The binder covers a largely helical surface of the PTS lactose/cellobiose transporter subunit IIA from Clostridium sp., where hydrophobic side chains lie among polar and charged ones. All structures and outcomes described here are computed, and none is measured.

Target sequence: MESLEMFCVQIISNVGLARSNYIEAINKAREEDFKGAEECIASGKEKFLKGHELHLELFKNEENSNMSISTSVLLMHAEDQLMSAEGFKIIAEELIESYKRINNIEKIIKCES

Starting binder sequence: SLSDEEKLKILYAMLENVANDEDALAEFAREMAEAGKSDEEIEEIIEPLRDNLNYTRILIKREIARIQ

Backbone model:
Amino acid sequence: MESLEMFCVQIISNVGLARSNYIEAINKAREEDFKGAEECIASGKEKFLKGHELHLELFKNEENSNMSISTSVLLMHAEDQLMSAEGFKIIAEELIESYKRINNIEKIIKCES
Amino acid sequence: SLSDEEKLKILYAMLENVANDEDALAEFAREMAEAGKSDEEIEEIIEPLRDNLNYTRILIKREIARIQ
């Protein structure tokens, strides 16, 4: 059975990777690599799900916890990170759609000229 | 459980990630404005995320100080 501290570390790590993937998806969209952007969103969701599953496992084991102050801070941070990662996903999805619209408009202009 | 050295490595990596994410968030605000969102709409989305990152940085620094 993994320690509560290790679960917190794993949650934070996976959620950080989710955010990094959402940020990279926007970078891909700027480069008109919309397939790559979608792949990064999917990868980010996978990492988020892993972090969320680890968070749920903490509730299964709460009776075993003799939690230190440092572990309590890590858990609070992990919970806040889950909420923040959802915000980053929303931003990434909106910006990807904006870049798709720009790309489509540019194609129409080229065809009309 | 993790050694103090291992905890510090993770905490410093988290601190660097927070800084990178803060920079990315500022860029996203500019891009949302260029996409036509009002300053009010942008701030409603960005402020809670910025506040979360700022609080995260404070907690990480506190944990580093407690260990060192």

The binder has two helices joined by a loop and initially has no reliably predicted position on the target. Every replacement is in the binder, and each variant is compared with the baseline, the best design up to that point.

## Variant 1

Change: K7→E, L11→F and L25→Q. Predicted effect on the binder's hold on the target: looser. These helix 1 replacements reverse a charge, add an aromatic ring and make a hydrophobic position polar. Neither design docks reliably, so contacts cannot explain the result.

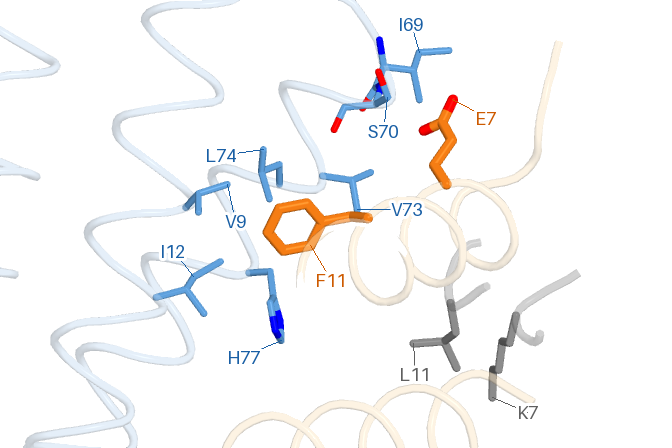
L11→F and K7→E with target I69, S70, V73 and L74, the old binder overlaid on the new pose; close-ups show old side chains gray, new ones orange and target residues blue. Each close-up shows one of several predicted models, with close polar atoms joined by dashes; a bond that most other predictions lack is treated as absent in the text.

## Variant 2

Applied to the baseline, D21→H is predicted to disfavor binding. A mostly neutral ring replaces a carboxylate in helix 1, and the binder's placement remains uncertain.

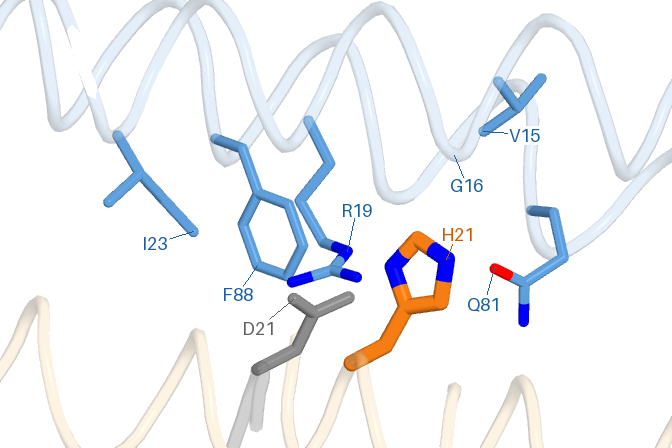
D21→H with target R19, Q81 and F88.

## Variant 3

The variant with L11→G, D21→E and R66→Y is predicted to underperform the baseline in binding. Glycine tends to destabilize helices, glutamate lengthens the acid, and tyrosine removes a positive charge from helix 2. Without a dependable pose, the cause is unresolved.

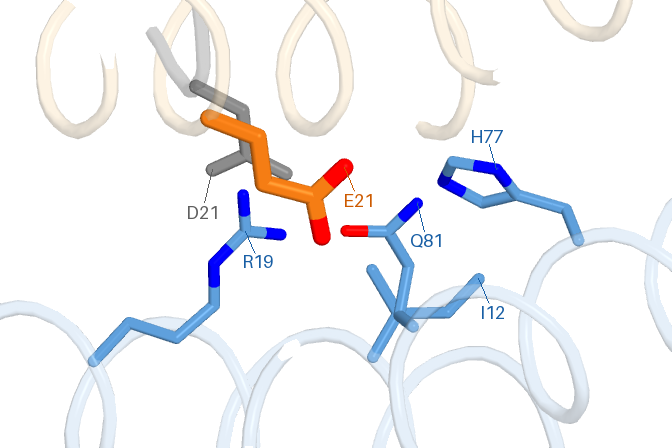
D21→E with target R19, H77 and Q81, the old binder overlaid on the new pose.

## Variant 4

Change: M32→I and Y55→I. Predicted effect on the binder's hold: looser. Each helix receives a β-branched side chain, but no credible interface emerges to show why this matters.

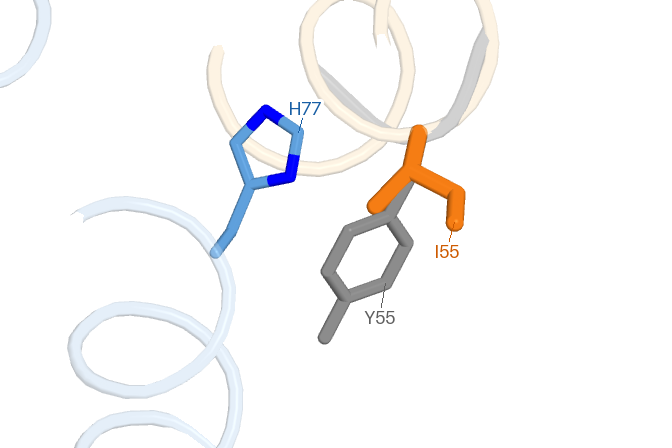
Y55→I with target H77, the old binder overlaid on the new pose.

## Variant 5

Applied to the baseline, K37→E is expected to disfavor binding. It reverses a charge in the connecting loop, whose target partners are undefined in both designs.

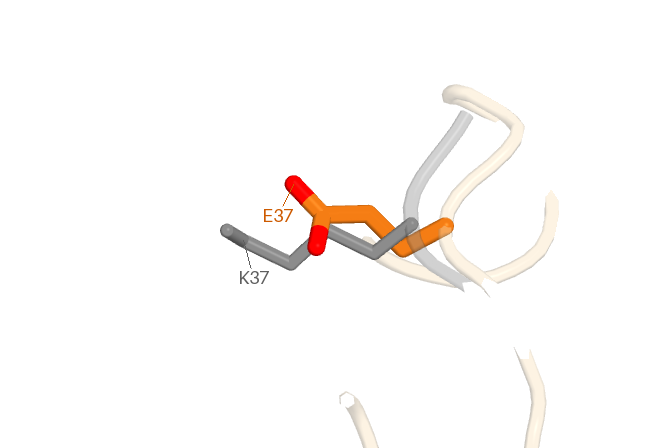
K37→E, the old binder overlaid on the new pose, with no target residue near enough to draw.

## Variant 6

The T56→A variant's modelled binding underperforms the baseline. Alanine generally suits a helix and here removes a hydroxyl from helix 2, but the docking is still too uncertain to interpret.

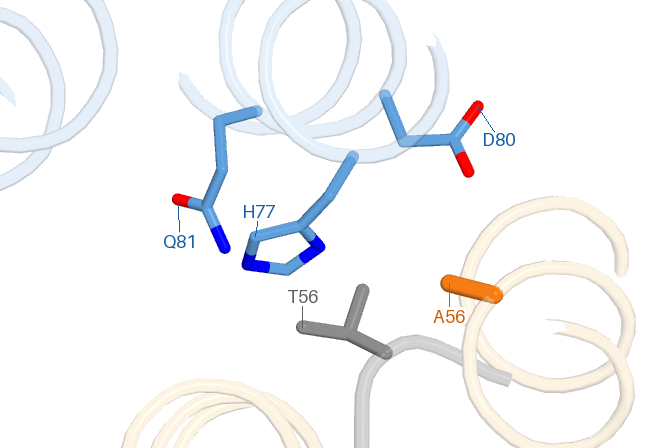
T56→A with target H77, D80 and Q81.

## Variant 7

Change: D21→W. Predicted effect on the binder's hold: looser. Like histidine at this position, the larger indole ring fails to settle the binder on the target.

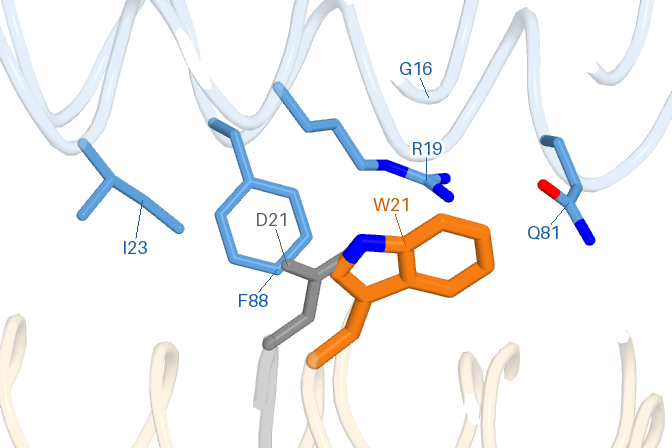
D21→W with target R19, I23 and F88.

## Variant 8

Applied to the baseline, L11→Y, M14→L and E31→F are together predicted to disfavor binding. Helix 1 gains aromatic bulk and loses an acid, with no trustworthy contacts to account for the outcome. The starting design remains the baseline.

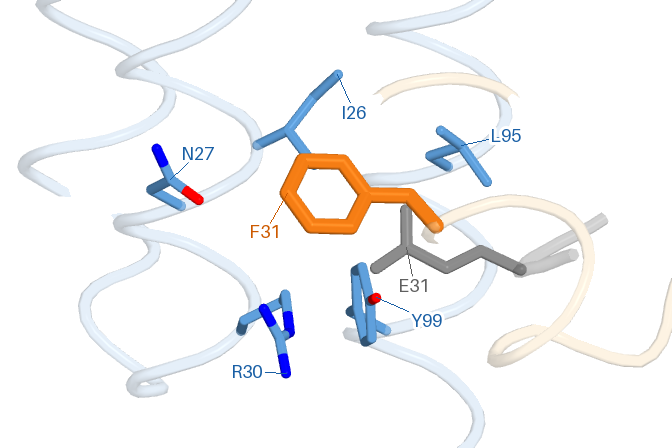
E31→F with target I26, R30, L95 and Y99.

## Variant 9

The variant with M14→A, A35→V and T56→D is predicted to outperform the baseline in binding by a wide margin. A defined pose now appears. In helix 1, the small A14 rests against target H77, and V35 packs against target S98, Y99 and I102, a mostly nonpolar patch suited to valine.

In helix 2, D56 hydrogen-bonds to target H77 and lies against both H77 and D80. Its carboxylate is a good hydrogen-bond acceptor, although the nearby negative charge of D80 may carry a cost. No replacement can be credited alone, and all three enter the baseline.

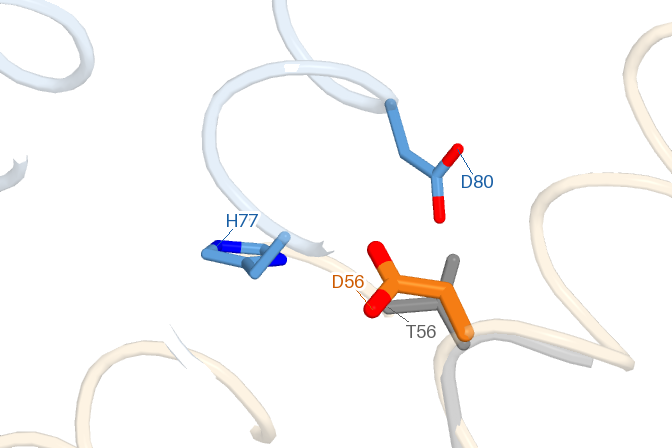
T56→D with target H77 and D80, the old binder overlaid on the new pose.

## Variant 10

Change: L11→M. Predicted effect on the binder's hold: looser. Binder L11 only grazes target V73, whereas the longer methionine reaches S70, V73 and L74.

Elsewhere, binder N17 gains a hydrogen bond to target H77, and binder E31 and V35 gain packing on I26 and L95, respectively. However, binder D21 loses its hydrogen bond to target S84, A24 leaves F88, and E31 leaves Y99. These losses may outweigh the gains, and L11 is retained.

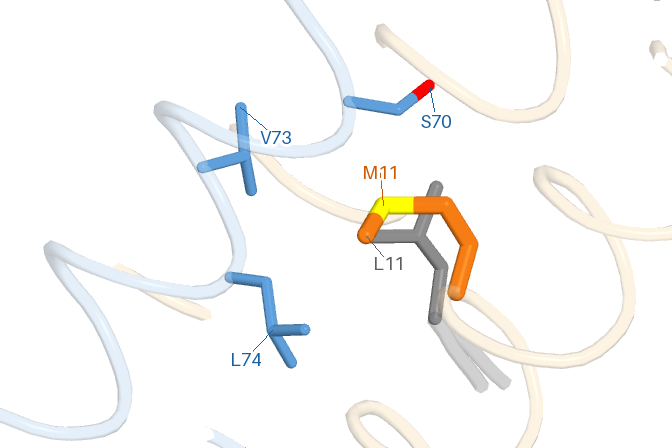
L11→M with target S70, V73 and L74.

## Variant 11

Applied to the baseline, I45→Y is predicted to favor binding. Isoleucine at this helix 2 position touches only target I91, while tyrosine spans I90, I91 and E94. The broad ring probably covers more of the hydrophobic patch, and its hydroxyl is compatible with the polar edge. The gain is attributable to this single replacement, which is carried forward.

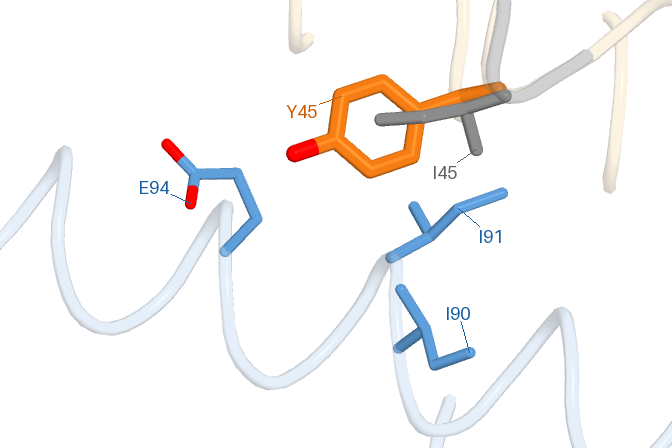
I45→Y with target I90, I91 and E94.

## Variant 12

The variant with A24→L, D56→N and R66→F is predicted to underperform the baseline severely. Binder L24 keeps alanine's contact with target F88 and adds I23. N56 preserves the hydrogen bond to target H77 and removes the charge conflict with D80, but no longer packs against D80. F66 gives up arginine's contact with target I69 and finds no stable partner.

Binder L49 gains contact with target S84, while binder D21 loses packing against R19 and F88. Relieving charge repulsion, both here and between binder K37 and target R101, does not rescue the combination, and the loss cannot be assigned to one replacement.

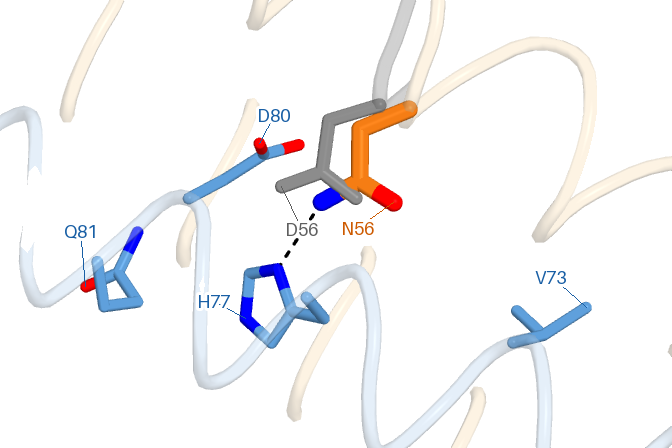
D56→N with target H77, D80 and Q81.

## Variant 13

Change: N17→S, L49→H and N52→H. Predicted effect on the binder's hold: much looser. Binder N17 only brushes target I12, H77 and Q81, whereas S17 hydrogen-bonds to H77. H49 extends leucine's contact with target G87 to S84 and F88 and hydrogen-bonds to S84. Position 52 stays marginal, skimming target D80 and M83 before and only D80 after.

Among other shifts, binder A14 leaves target H77, and A24 moves from F88 to R19. Burying a polar histidine in place of leucine may be costly, but the contacts do not clearly explain so large a decline.

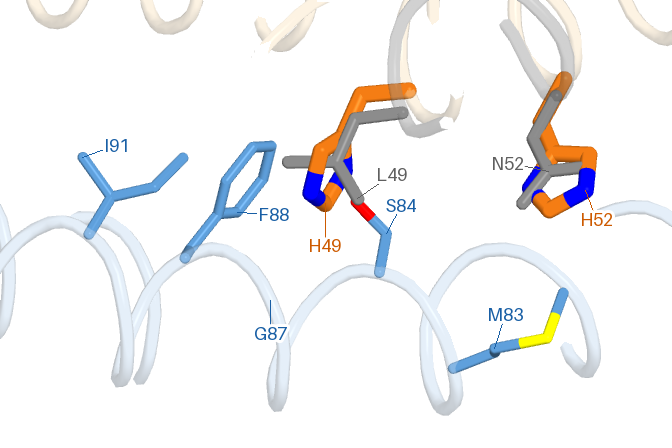
L49→H and N52→H with target M83, S84, G87 and F88.

## Variant 14

Applied to the baseline, F28→Y, L49→T and E63→M are predicted to disfavor binding strongly. The pose is no longer reliable. In the baseline, binder F28 sits among target I23, I26, F88 and I91, a hydrophobic cluster that may accommodate a hydroxyl poorly. Binder L49 covers target G87, which the shorter threonine may not reach.

Binder E63 lies against target I69, S70 and V73 and hydrogen-bonds to both the backbone and side chain of S70, a role methionine is poorly equipped to fill. Any of these changes could contribute.

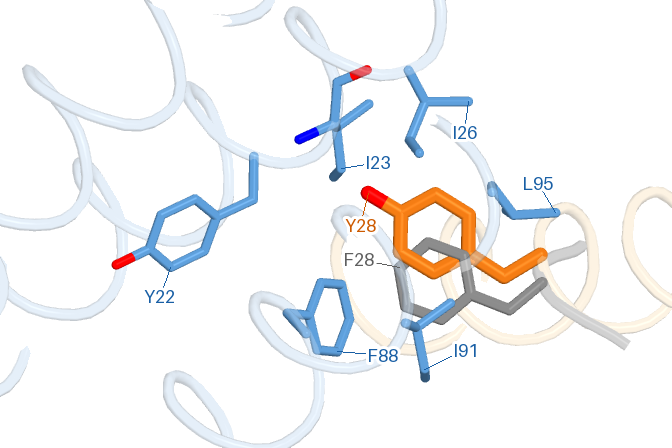
F28→Y with target I23, I26, F88 and I91.

## Variant 15

The variant with D21→P and L25→W is predicted to underperform the baseline greatly. It also lacks a dependable pose. Baseline D21 forms a salt bridge with target R19, hydrogen-bonds to Q81 and S84, and touches F88. Proline cannot make these polar bonds and may kink helix 1. Binder L25 rests on target F88, where tryptophan may be too bulky.

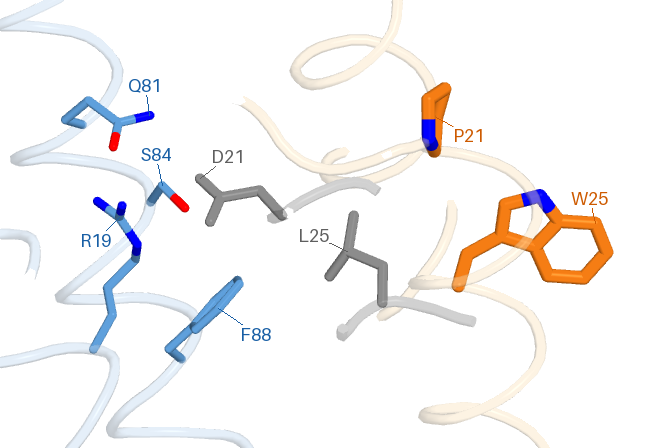
D21→P and L25→W with target R19, Q81, S84 and F88, the variant overlaid on the earlier design's pose.

## Variant 16

Change: D21→N and E31→D. Predicted effect on the binder's hold: tighter. N21 exchanges the salt bridge with target R19 for a hydrogen bond and keeps the bond to Q81, while losing S84 and F88. The shorter D31 retains glutamate's salt bridge with target R30 and its contact with L95.

Binder L11 now packs against target V73, and binder N17 touches I12 and hydrogen-bonds to H77. Binder A14 and I60 leave target H77, and A24 leaves F88. The polar contacts may fit together better, but the separate contributions are unknown. Both replacements are kept.

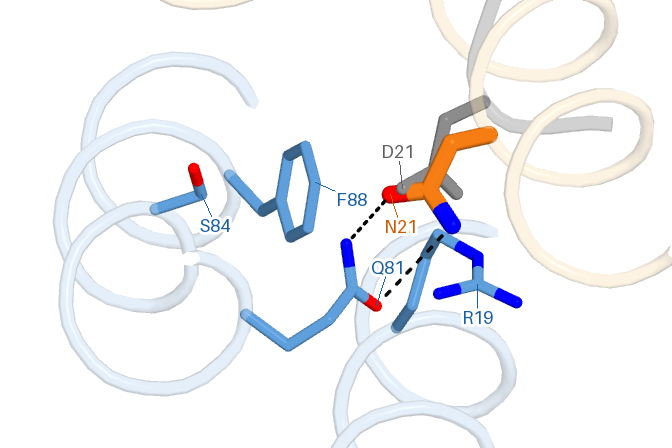
D21→N with target R19, Q81, S84 and F88.

## Best design and target preferences

Variant 16 is the best design overall, with a confidently modelled interface and far better predicted binding than the start. It carries M14→A, D21→N, E31→D, A35→V, I45→Y and T56→D.

Final binder sequence: SLSDEEKLKILYAALENVANNEDALAEFARDMAEVGKSDEEIEEYIEPLRDNLNYDRILIKREIARIQ

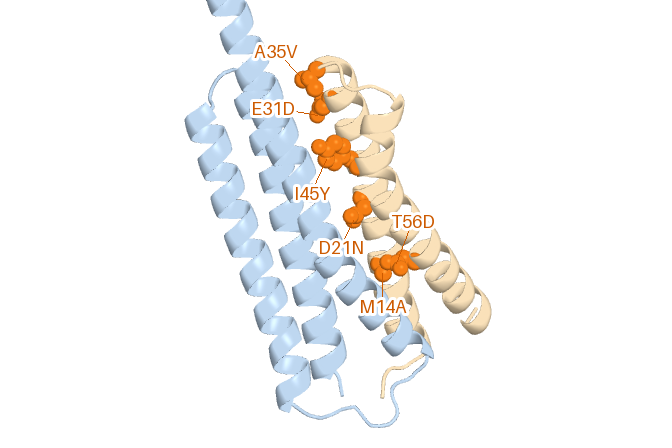
The final complex, with the target pale blue, the binder pale orange and side chains that differ from the start as orange spheres.

The predictions favor hydrophobic coverage from both binder helices. F28 lies on target I23, I26 and I91, M32 on I91 and L95, and V35 on L95, S98, Y99 and I102. Leucine at binder position 49 covers target S84, G87 and F88, while I10, L11, L59 and I60 cover the patch formed by V73, L74 and M76. The clearest single preference is for tyrosine over isoleucine at position 45, against target I90, I91 and E94.

The modelled polar contacts favor amides at binder positions 17 and 21, facing target R19 and Q81, and hydrogen-bond acceptors at 56 and 63 for target H77 and S70. Acids at binder positions 31 and 34 pair with target R30, and binder K37 pairs with E94.

The predictions argue against methionine at binder position 11 and, on evidence from combined replacements, against proline at 21, polar residues at 28 or 49, and loss of the carboxylate at 63. Extra local contacts or the removal of a repulsive charge do not ensure better predicted binding.